Mutating a minibinder against a PemK/MazF family toxin

A tryptophan stands among lysines and aliphatic side chains on a helical stretch of the target, a bacterial PemK/MazF family toxin from a type II toxin-antitoxin system. The binder is a helical protein of 94 residues. All structures and binding outcomes here are computed, not measured.

Target sequence: MPIPKRGEIWLADLGFAAKTRPVLILNTPFSDSDYALYTVVPHTTSTRNSAFMVTLSVTGLKPGSFNIQGLTAVSPTVFIRKLGKLQPNQMELIEISVKKMAWVPVIFCVIRNSI

Starting binder: SEEEAEEILEEAADFLASAIALEAKVQGLKASEIAELLLETLKEIFGEDIEPYDSDLHREVKKYIEEALNNDGPDDLREALKEIFLDYFRSFAN

Co-folded model of the target and the binder:
């Protein structure tokens, strides 16, 4: 079975409420000592107003957005088939949005602790 | 220290501004969409006091962004966004 790679989009069975949907693979290559868990970002056609929805036009996908706040770890057993791969500039937008999400609690803490 | 806090907030503002400017460039966002993205980001940091839609705030921010977009080069947009972030960070840091 092909190994999902960073930047690829795979159809995945995410379980009950999340159902089967496209996910973007965020993993960097990991060593034998790491857990075999994949960090993924789900795609949705139900785009909502949010700082952490990244709307991208991707060949082979319905119009929609990657939900950065839905970032999760999954077992490799959930992957059904490869759908495609993001272009480098699209992947950069995803990566920047993840970093943006990580900055929020830092800013909040600094402002709350400015004594 | 206050100096250390200011340096962190400056770095955060610079990053957030650069991130939104890049998305605007790659996605071809117009001023209204850039303002929404900026204000949604501020709402995540500061909460319900910020209304990204149908507000005097959105109109003011959009107008400021439109002025920056009318200038040449992406550095003007990035600097405008950074100034907005810094203004908010300073107003909420008591």
């Amino acid at each position: 079975m092909p190994i999902p790679k960073r930047g690829e989009i795979w159809l995945a069975d995410l379980g009950f409420a999340a159902k089967t949907r496209p996910v973007l693979i965020l993993n960097t290559p990991f060593s034998d000592s790491d857990y075999a868990l994949y960090t993924v970002v789900p795609h949705t056609t139900s785009t909502r107003n949010s700082a952490f929805m990244v709307t991208l036009s991707v060949t082979g996908l319905k119009p929609g957005s990657f939900n950065i706040q839905g970032l999760t770890a999954v077992s490799p057993t959930v992957f059904i088939r490869k759908l495609g791969k993001l272009q480098p500039n699209q992947m950069e937008l995803i990566e920047i949005s993840v970093k943006k999400m990580a900055w929020v609690p830092v800013i909040f803490c600094v402002i709350r602790n400015s004594i | 220290s206050e100096e250390e806090a200011e340096e962190i907030l400056e770095e955060a503002a610079d990053f957030l501004a650069s991130a939104i400017a890049l998305e605007a460039k790659v996605q071809g966002l117009k001023a209204s969409e850039i303002a929404e993205l900026l204000l949604e980001t501020l709402k995540e940091i500061f909460g319900e006091d910020i209304e990204p839609y149908d507000s005097d705030l959105h109109r003011e921010v959009k107008k400021y962004i439109e002025e920056a977009l009318n200038n040449d080069g992406p550095d003007d947009l990035r600097e405008a966004l950074k100034e907005i972030f810094l203004d908010y960070f300073r107003s909420f840091a008591n």

In the starting model, binder helix 1 runs along the target from L93 past that tryptophan, W103, to I111. Helix 2 meets the target's loop around A51 and its V104 and I107, and helix 4 also reaches I107. Every mutation below is in the binder.

Variant 1. L16M changes a helix 1 leucine that rests against target K100, and E36Q changes a helix 2 glutamate with no lasting target contact. Introduced into the starting design, the pair produces a predicted gain in binding, and both are kept. M16 still meets K100 and Q36 stays clear of the target, while binder F89 gains target I111 and binder Y53 loses target N49. Flexible methionine may fit better along the lysine's hydrocarbon stem, but neither mutation is tested alone.

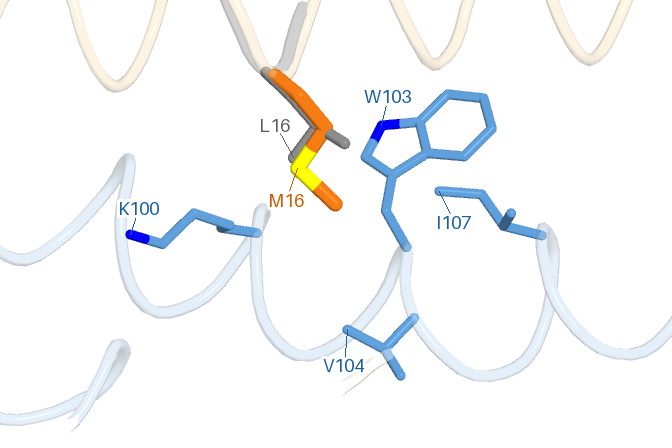
L16M near target K100, W103, V104 and I107, with the old side chain gray, the new one orange and target residues blue. In every panel, a dashed line is a polar contact in that particular model; the discussion ignores those that don't recur across predictions.

Variant 2. I8F, L9H, E23I and F89N are made together. In helix 1, I8 touches target V110, L9 touches V110 and I111, and E23 touches L93; in helix 4, F89 lies against target I107 and I111. The mutations severely compromise predicted affinity and are dropped. No reliable complex emerges. Placing polar histidine and asparagine against aliphatic residues is a plausible cause, though the blame cannot be divided.

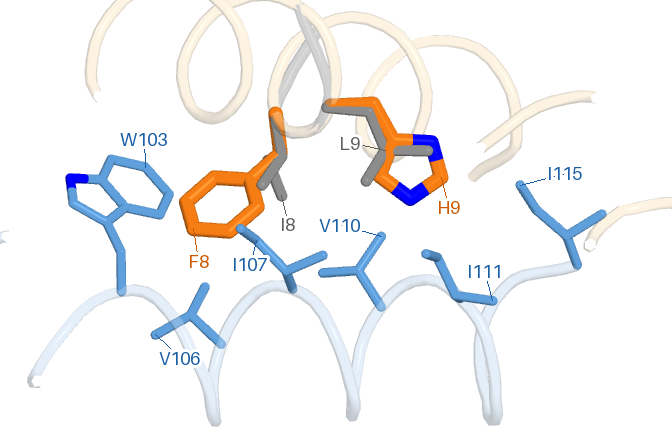
L9H and I8F laid onto the earlier design's pose, near target W103, I107, V110 and I111.

Variant 3. L37K replaces a helix 2 leucine that grazes target A51 and K100. The predicted effect on binding is negative, so leucine stays. The lysine makes a hydrogen bond to the backbone of target M53, and binder A19 settles against target I96. The new bond may not repay the cost of partly burying a positive charge near the target's K100.

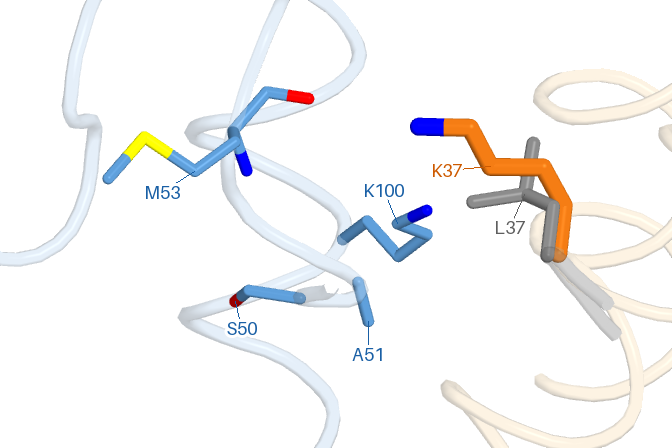
L37K with target S50, A51, M53 and K100.

Variant 4. L22M alters a helix 1 contact with target E92, L93 and I96. It comes with F46A, at a helix 2 residue lying against target I111, and F92H and A93L, at helix 4 residues that brush I111. With these mutations, the binder is expected to bind much less strongly, and none is kept. M22 misses target L93, A46 no longer reaches the target, and binder L9 and F89 both lose I111. Although binder H92 now meets I111, the hydrophobic cluster around it thins, which may explain the loss.

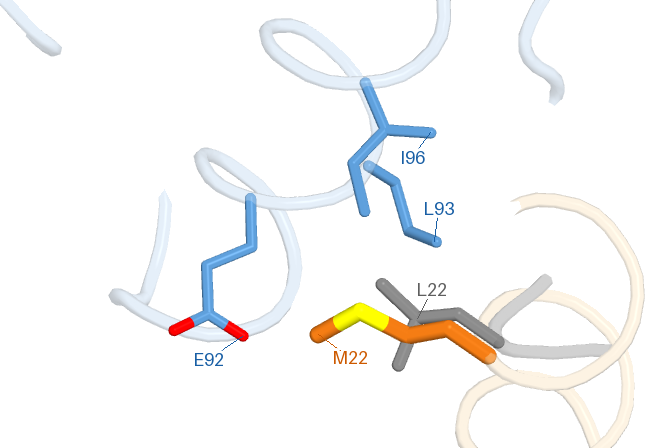
L22M with target E92, L93 and I96.

Variant 5. L37I and I45Q change helix 2, where L37 skims target A51 and K100 and I45 sits against V104 and I107. F89M and F92I change helix 4, where F89 covers target I107 and I111 and F92 brushes I111. This variant is probably far looser than the best design so far, and it is set aside. Its placement on the target is uncertain. A polar amide facing V104 and I107 is one suspect, and the removal of two aromatic rings is another.

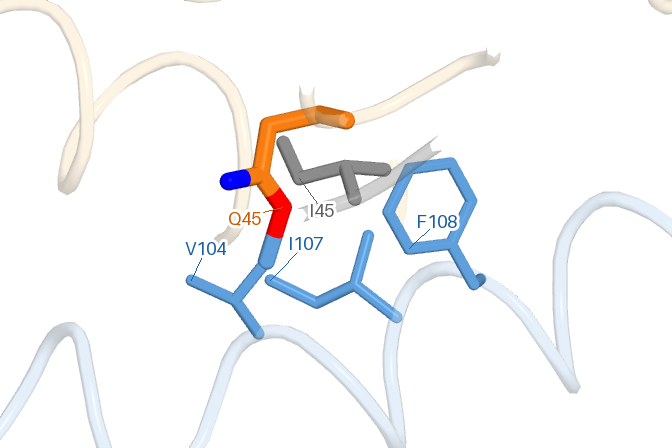
I45Q with target V104, I107 and F108.

Variant 6. F89W enlarges the helix 4 ring that contacts target I107 and I111. Introduced into the best design so far, it produces a large loss in predicted binding, and phenylalanine is retained. The model finds no dependable binding arrangement. Since this mutation stands alone, the position is evidently sensitive: an indole may be too bulky for the space between the binder's helices and the target.

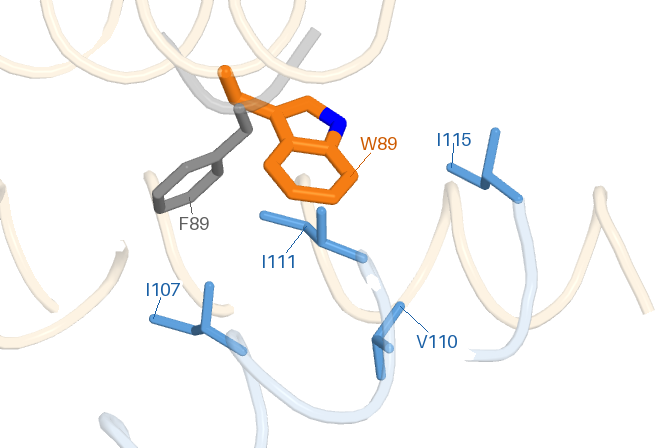
F89W laid onto the earlier design's pose, near target I107, V110, I111 and I115.

Variant 7. A5L and L9S alter helix 1, where A5 grazes target V110 and I115 and L9 contacts V110 and I111. They are joined by E44Q, beside target F52, and F89Y, against target I107 and I111. The four mutations sharply compromise computed affinity and are discarded. No trustworthy contacts can be read. Serine and tyrosine each bring a hydroxyl to a nonpolar patch, a likely but unisolated penalty.

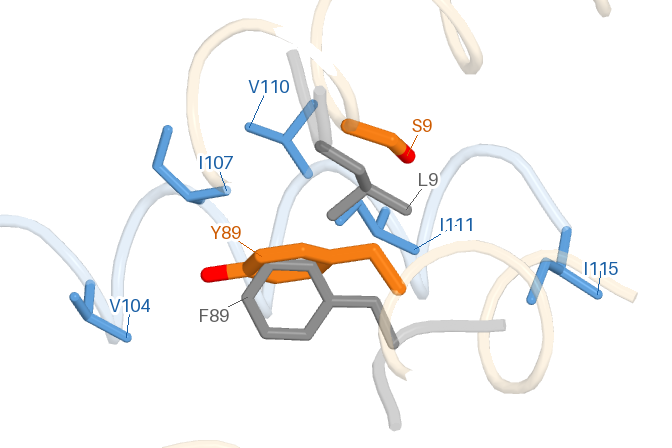
F89Y and L9S with target I107, V110 and I111.

Variant 8. A19T and E23Q change helix 1 residues that lightly touch target I96 and rest on target L93, respectively. In helix 2, T41V changes a slight contact with target A51 and K100, and I45D a firm one with V104 and I107. The predicted effect is strongly negative, and the set is rejected. The complex cannot be modelled with confidence. Aspartate is the likeliest culprit, since a carboxylate would give up its water to face aliphatic side chains.

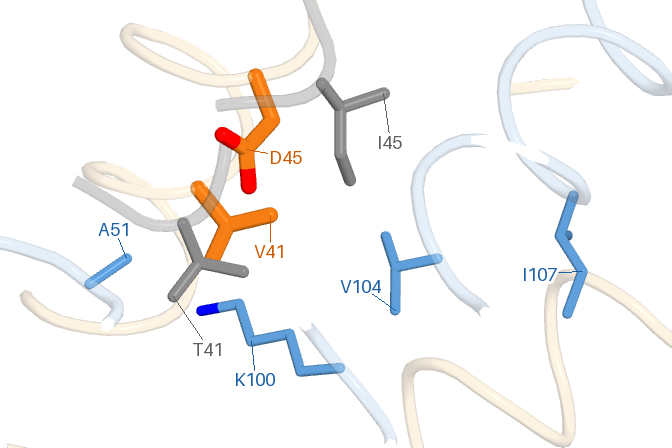
I45D and T41V with target A51, K100, V104 and I107.

Variant 9. E44S shortens a helix 2 glutamate that leans on target F52. With this mutation, the binder is expected to bind more strongly, and S44 is carried forward. Serine keeps the F52 contact and adds no other, so the contacts do not explain the gain. Removing a charge from beside an aromatic ring may help.

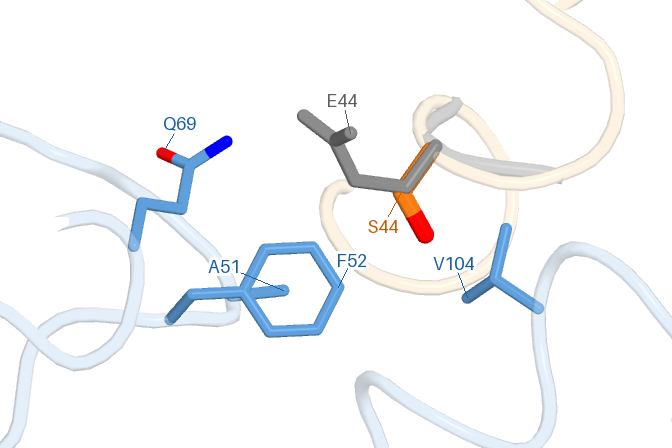
E44S with target A51, F52, Q69 and V104.

Variant 10. L9M replaces the helix 1 leucine nestled against target V110 and I111. The variant is probably looser than the best design so far, so L9 remains. Methionine only skims the same residues. Leucine's branched end appears to fill this spot better than a slender, flexible chain, even one that is also hydrophobic.

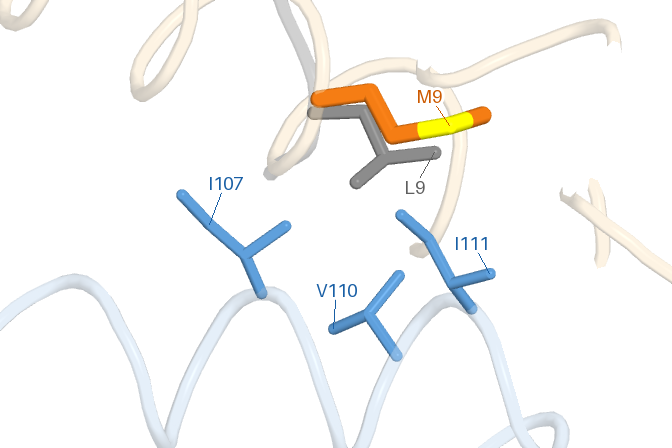
L9M with target I107, V110 and I111.

Variant 11. F15Q removes a helix 1 ring that spans target I96, K99, K100 and W103. Introduced into the best design so far, it produces a predicted loss in binding and is not adopted. Glutamine holds only W103, although binder T41 now reaches target K100. It seems to give up the ring's broad coverage without supplying enough in return.

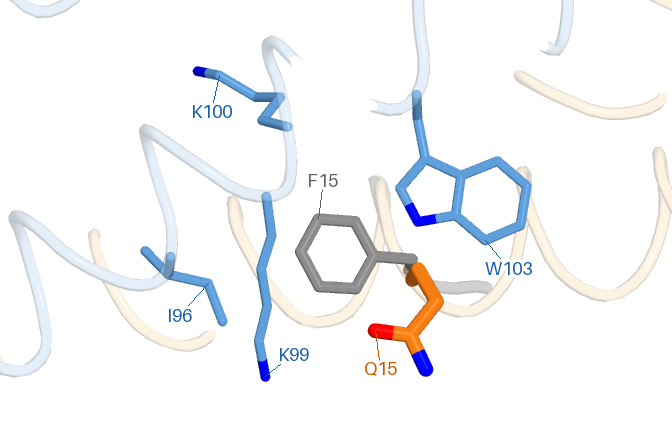
F15Q with target I96, K99, K100 and W103.

Variant 12. Q27T changes a helix 1 glutamine that hydrogen bonds to the backbone of target T55 and touches L93. The mutation boosts predicted affinity and joins the design. Threonine loses the hydrogen bond and only brushes target T55, L56 and L93, while binder M16 gains target W103. The shorter side chain may let helix 1 seat better, outweighing a polar bond at the edge of the interface.

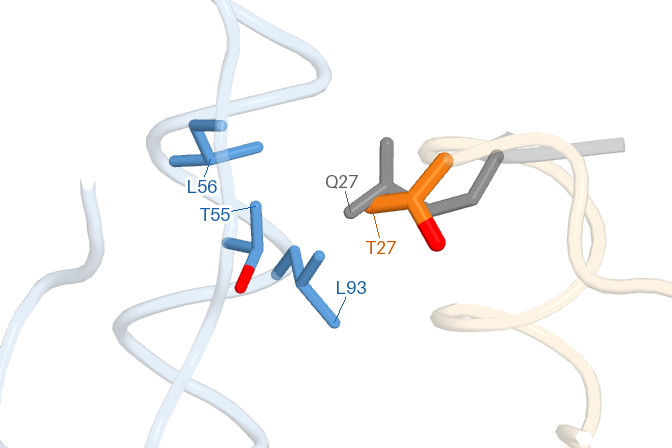
Q27T with target T55, L56 and L93.

Variant 13. A19R replaces a helix 1 alanine now close against target I96 and K100, and I45M replaces the helix 2 contact with target V104 and I107. Their computed effect on binding is strongly negative, and both are dropped. No convincing complex forms. Arginine would crowd a small space and put positive charge beside K100, though methionine may share the blame.

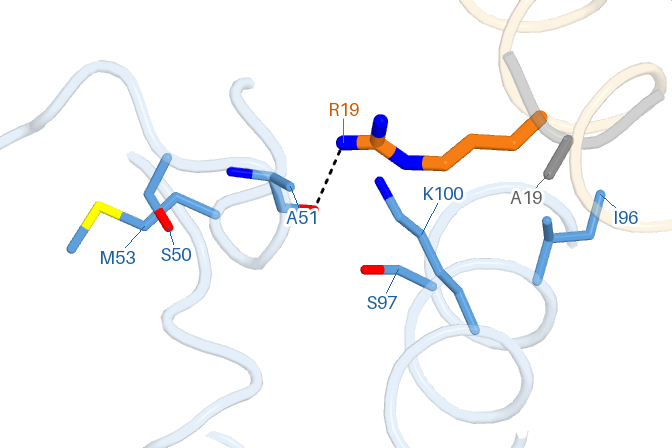
A19R with target A51, M53, I96 and K100.

Variant 14. M16V shortens the helix 1 residue that now stretches across target K100, W103 and I107. Mutated this way, the binder is predicted to bind far less strongly, so M16 stays. The binding geometry becomes uncertain. Leucine and methionine both support a modelled complex here, suggesting that valine lacks the reach; its branching next to the backbone also suits a helix less well.

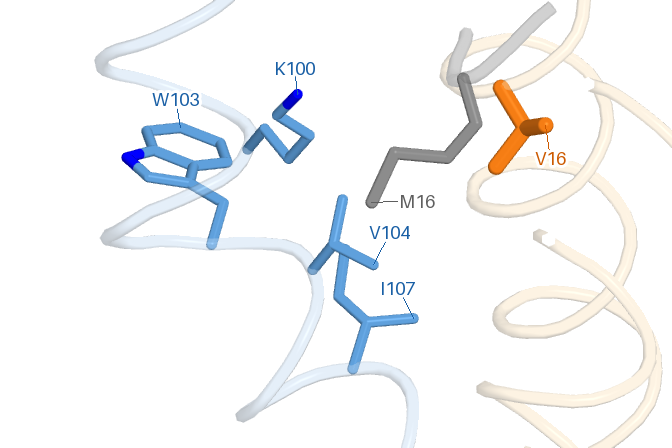
M16V with target K100, W103, V104 and I107.

Variant 15. E40L replaces a helix 2 glutamate lying along target N49 and A51. The variant is probably indistinguishable in binding from the best design so far, which keeps E40. Leucine adds target S50, and binder T41 meets target K100. This partly polar loop apparently offers little reward for extra hydrophobic surface.

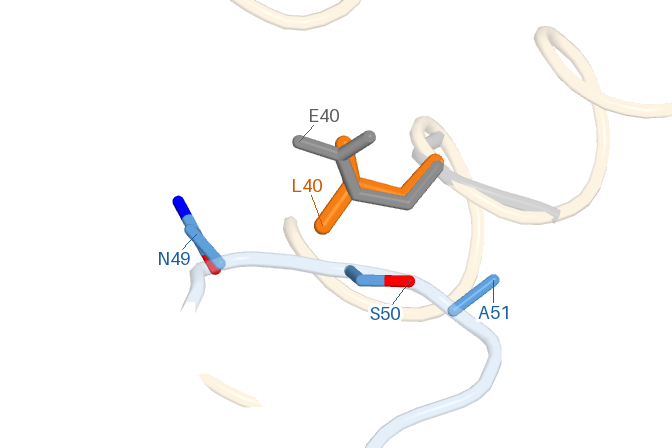
E40L with target N49, S50 and A51.

Variant 16. L37D and I45V change helix 2 contacts with target A51 and with target V104 and I107, respectively. E7R in helix 1 and S55P in helix 3 change residues that stay off the target. Together they produce a large predicted loss in binding and are abandoned. D37 forms a salt bridge with target K100 and V45 keeps its partners, but binder M16 loses target W103 and I107, and binder F89 loses I111. The salt bridge seems not to offset the weaker packing, and proline may also disturb helix 3.

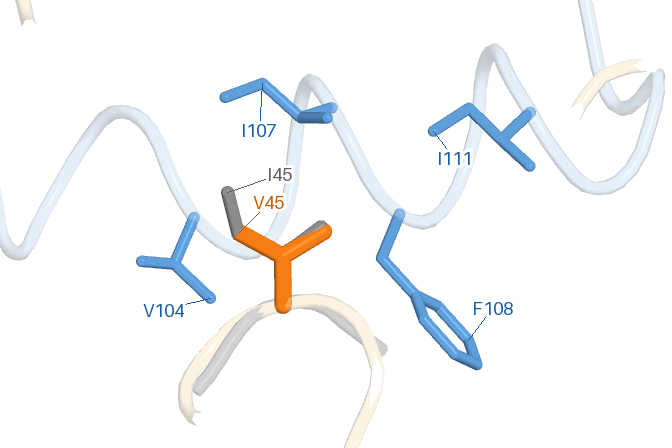
I45V with target V104, I107, F108 and I111.

Variant 17. L37K returns, now in a binder whose L37 sits firmly against target A51. The mutation compromises predicted affinity, and leucine is again retained. Lysine hydrogen bonds to the backbone of target S50 and M53, and binder T41 touches target K100. The same result in two backgrounds suggests that these bonds do not compensate for putting a charge in leucine's place.

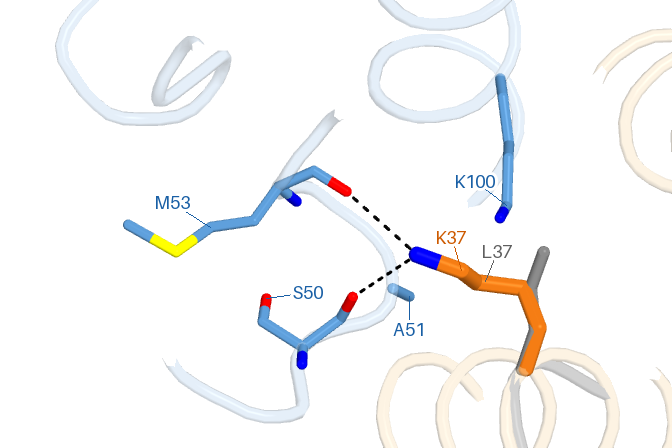
L37K with target S50, A51, M53 and K100.

Variant 18. In helix 1, A12G trims a contact with target W103 and I107, and F15T replaces the ring covering target I96, K99, K100 and W103. Y53D changes a loop residue grazing target N49, and D75E a helix 4 residue away from the target. The predicted effect is positive, and all four are kept. T15 touches K99 and W103 and hydrogen bonds to W103, while G12 only brushes its former partners and D53 and E75 make no lasting contact.

Elsewhere, binder L9, M16 and T41 gain target I107, V104 and K100, respectively, while binder M16, L22 and E40 lose target I107, I96 and N49. Smaller side chains may let helix 1 settle around W103, with threonine supplying a bond not seen with glutamine. No mutation here can be credited alone.

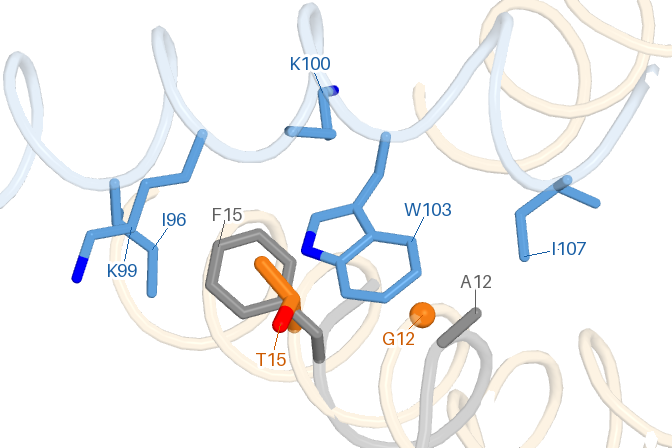
F15T and A12G with target I96, K99, K100, W103 and I107.

Variant 19. T41W enlarges a helix 2 threonine that now touches and hydrogen bonds to target K100. With this mutation, the binder is expected to bind much less strongly, so T41 stays. Tryptophan touches K100 without the hydrogen bond. Binder M16 regains target I107 but loses K100, while binder I8 loses target W103 and binder T15 loses K99. The bulky ring probably pushes helix 1 out of place.

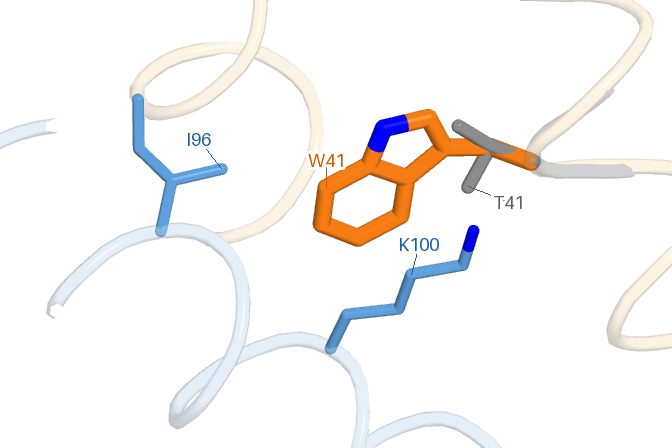
T41W, with the old binder laid onto the new pose, near target I96 and K100.

The best design overall is variant 18, carrying A12G, F15T, L16M, Q27T, E36Q, E44S, Y53D and D75E. Its interface is modelled with confidence, and it is predicted to bind far better than the starting design.

Final binder: SEEEAEEILEEGADTMASAIALEAKVTGLKASEIAQLLLETLKSIFGEDIEPDDSDLHREVKKYIEEALNNDGPEDLREALKEIFLDYFRSFAN

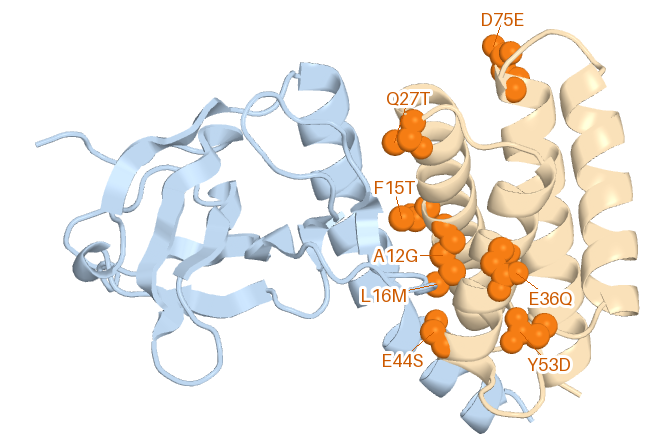
The final complex, with the target pale blue, the binder pale orange and side chains that differ from the start as orange spheres.

The predictions favor a closely fitted hydrophobic cover for target V104, I107, F108, V110 and I111, supplied by binder I8, L9, I45, F46 and F89. Leucine is preferred to methionine at binder position 9, and phenylalanine to tryptophan at 89. Every variant that changes I45 fares badly in the models, though always alongside other mutations.

Around target K100 and W103, the predictions favor a long, flexible methionine at binder position 16 and small side chains at 19 and 41, where alanine fits closely and threonine bonds to K100. Threonine at 15 bonds to W103, but is supported only in combination with G12, D53 and E75. Toward the edges, binder L22, E23 and V26 cover target L93, leucine suits position 37 beside target A51, and short polar residues suit 27 and 44.

The models argue against polar groups on the aliphatic patch, extra bulk at binder positions 41 and 89, valine at 16 and lysine at 37. They give no reason to trade good packing for an added hydrogen bond or salt bridge.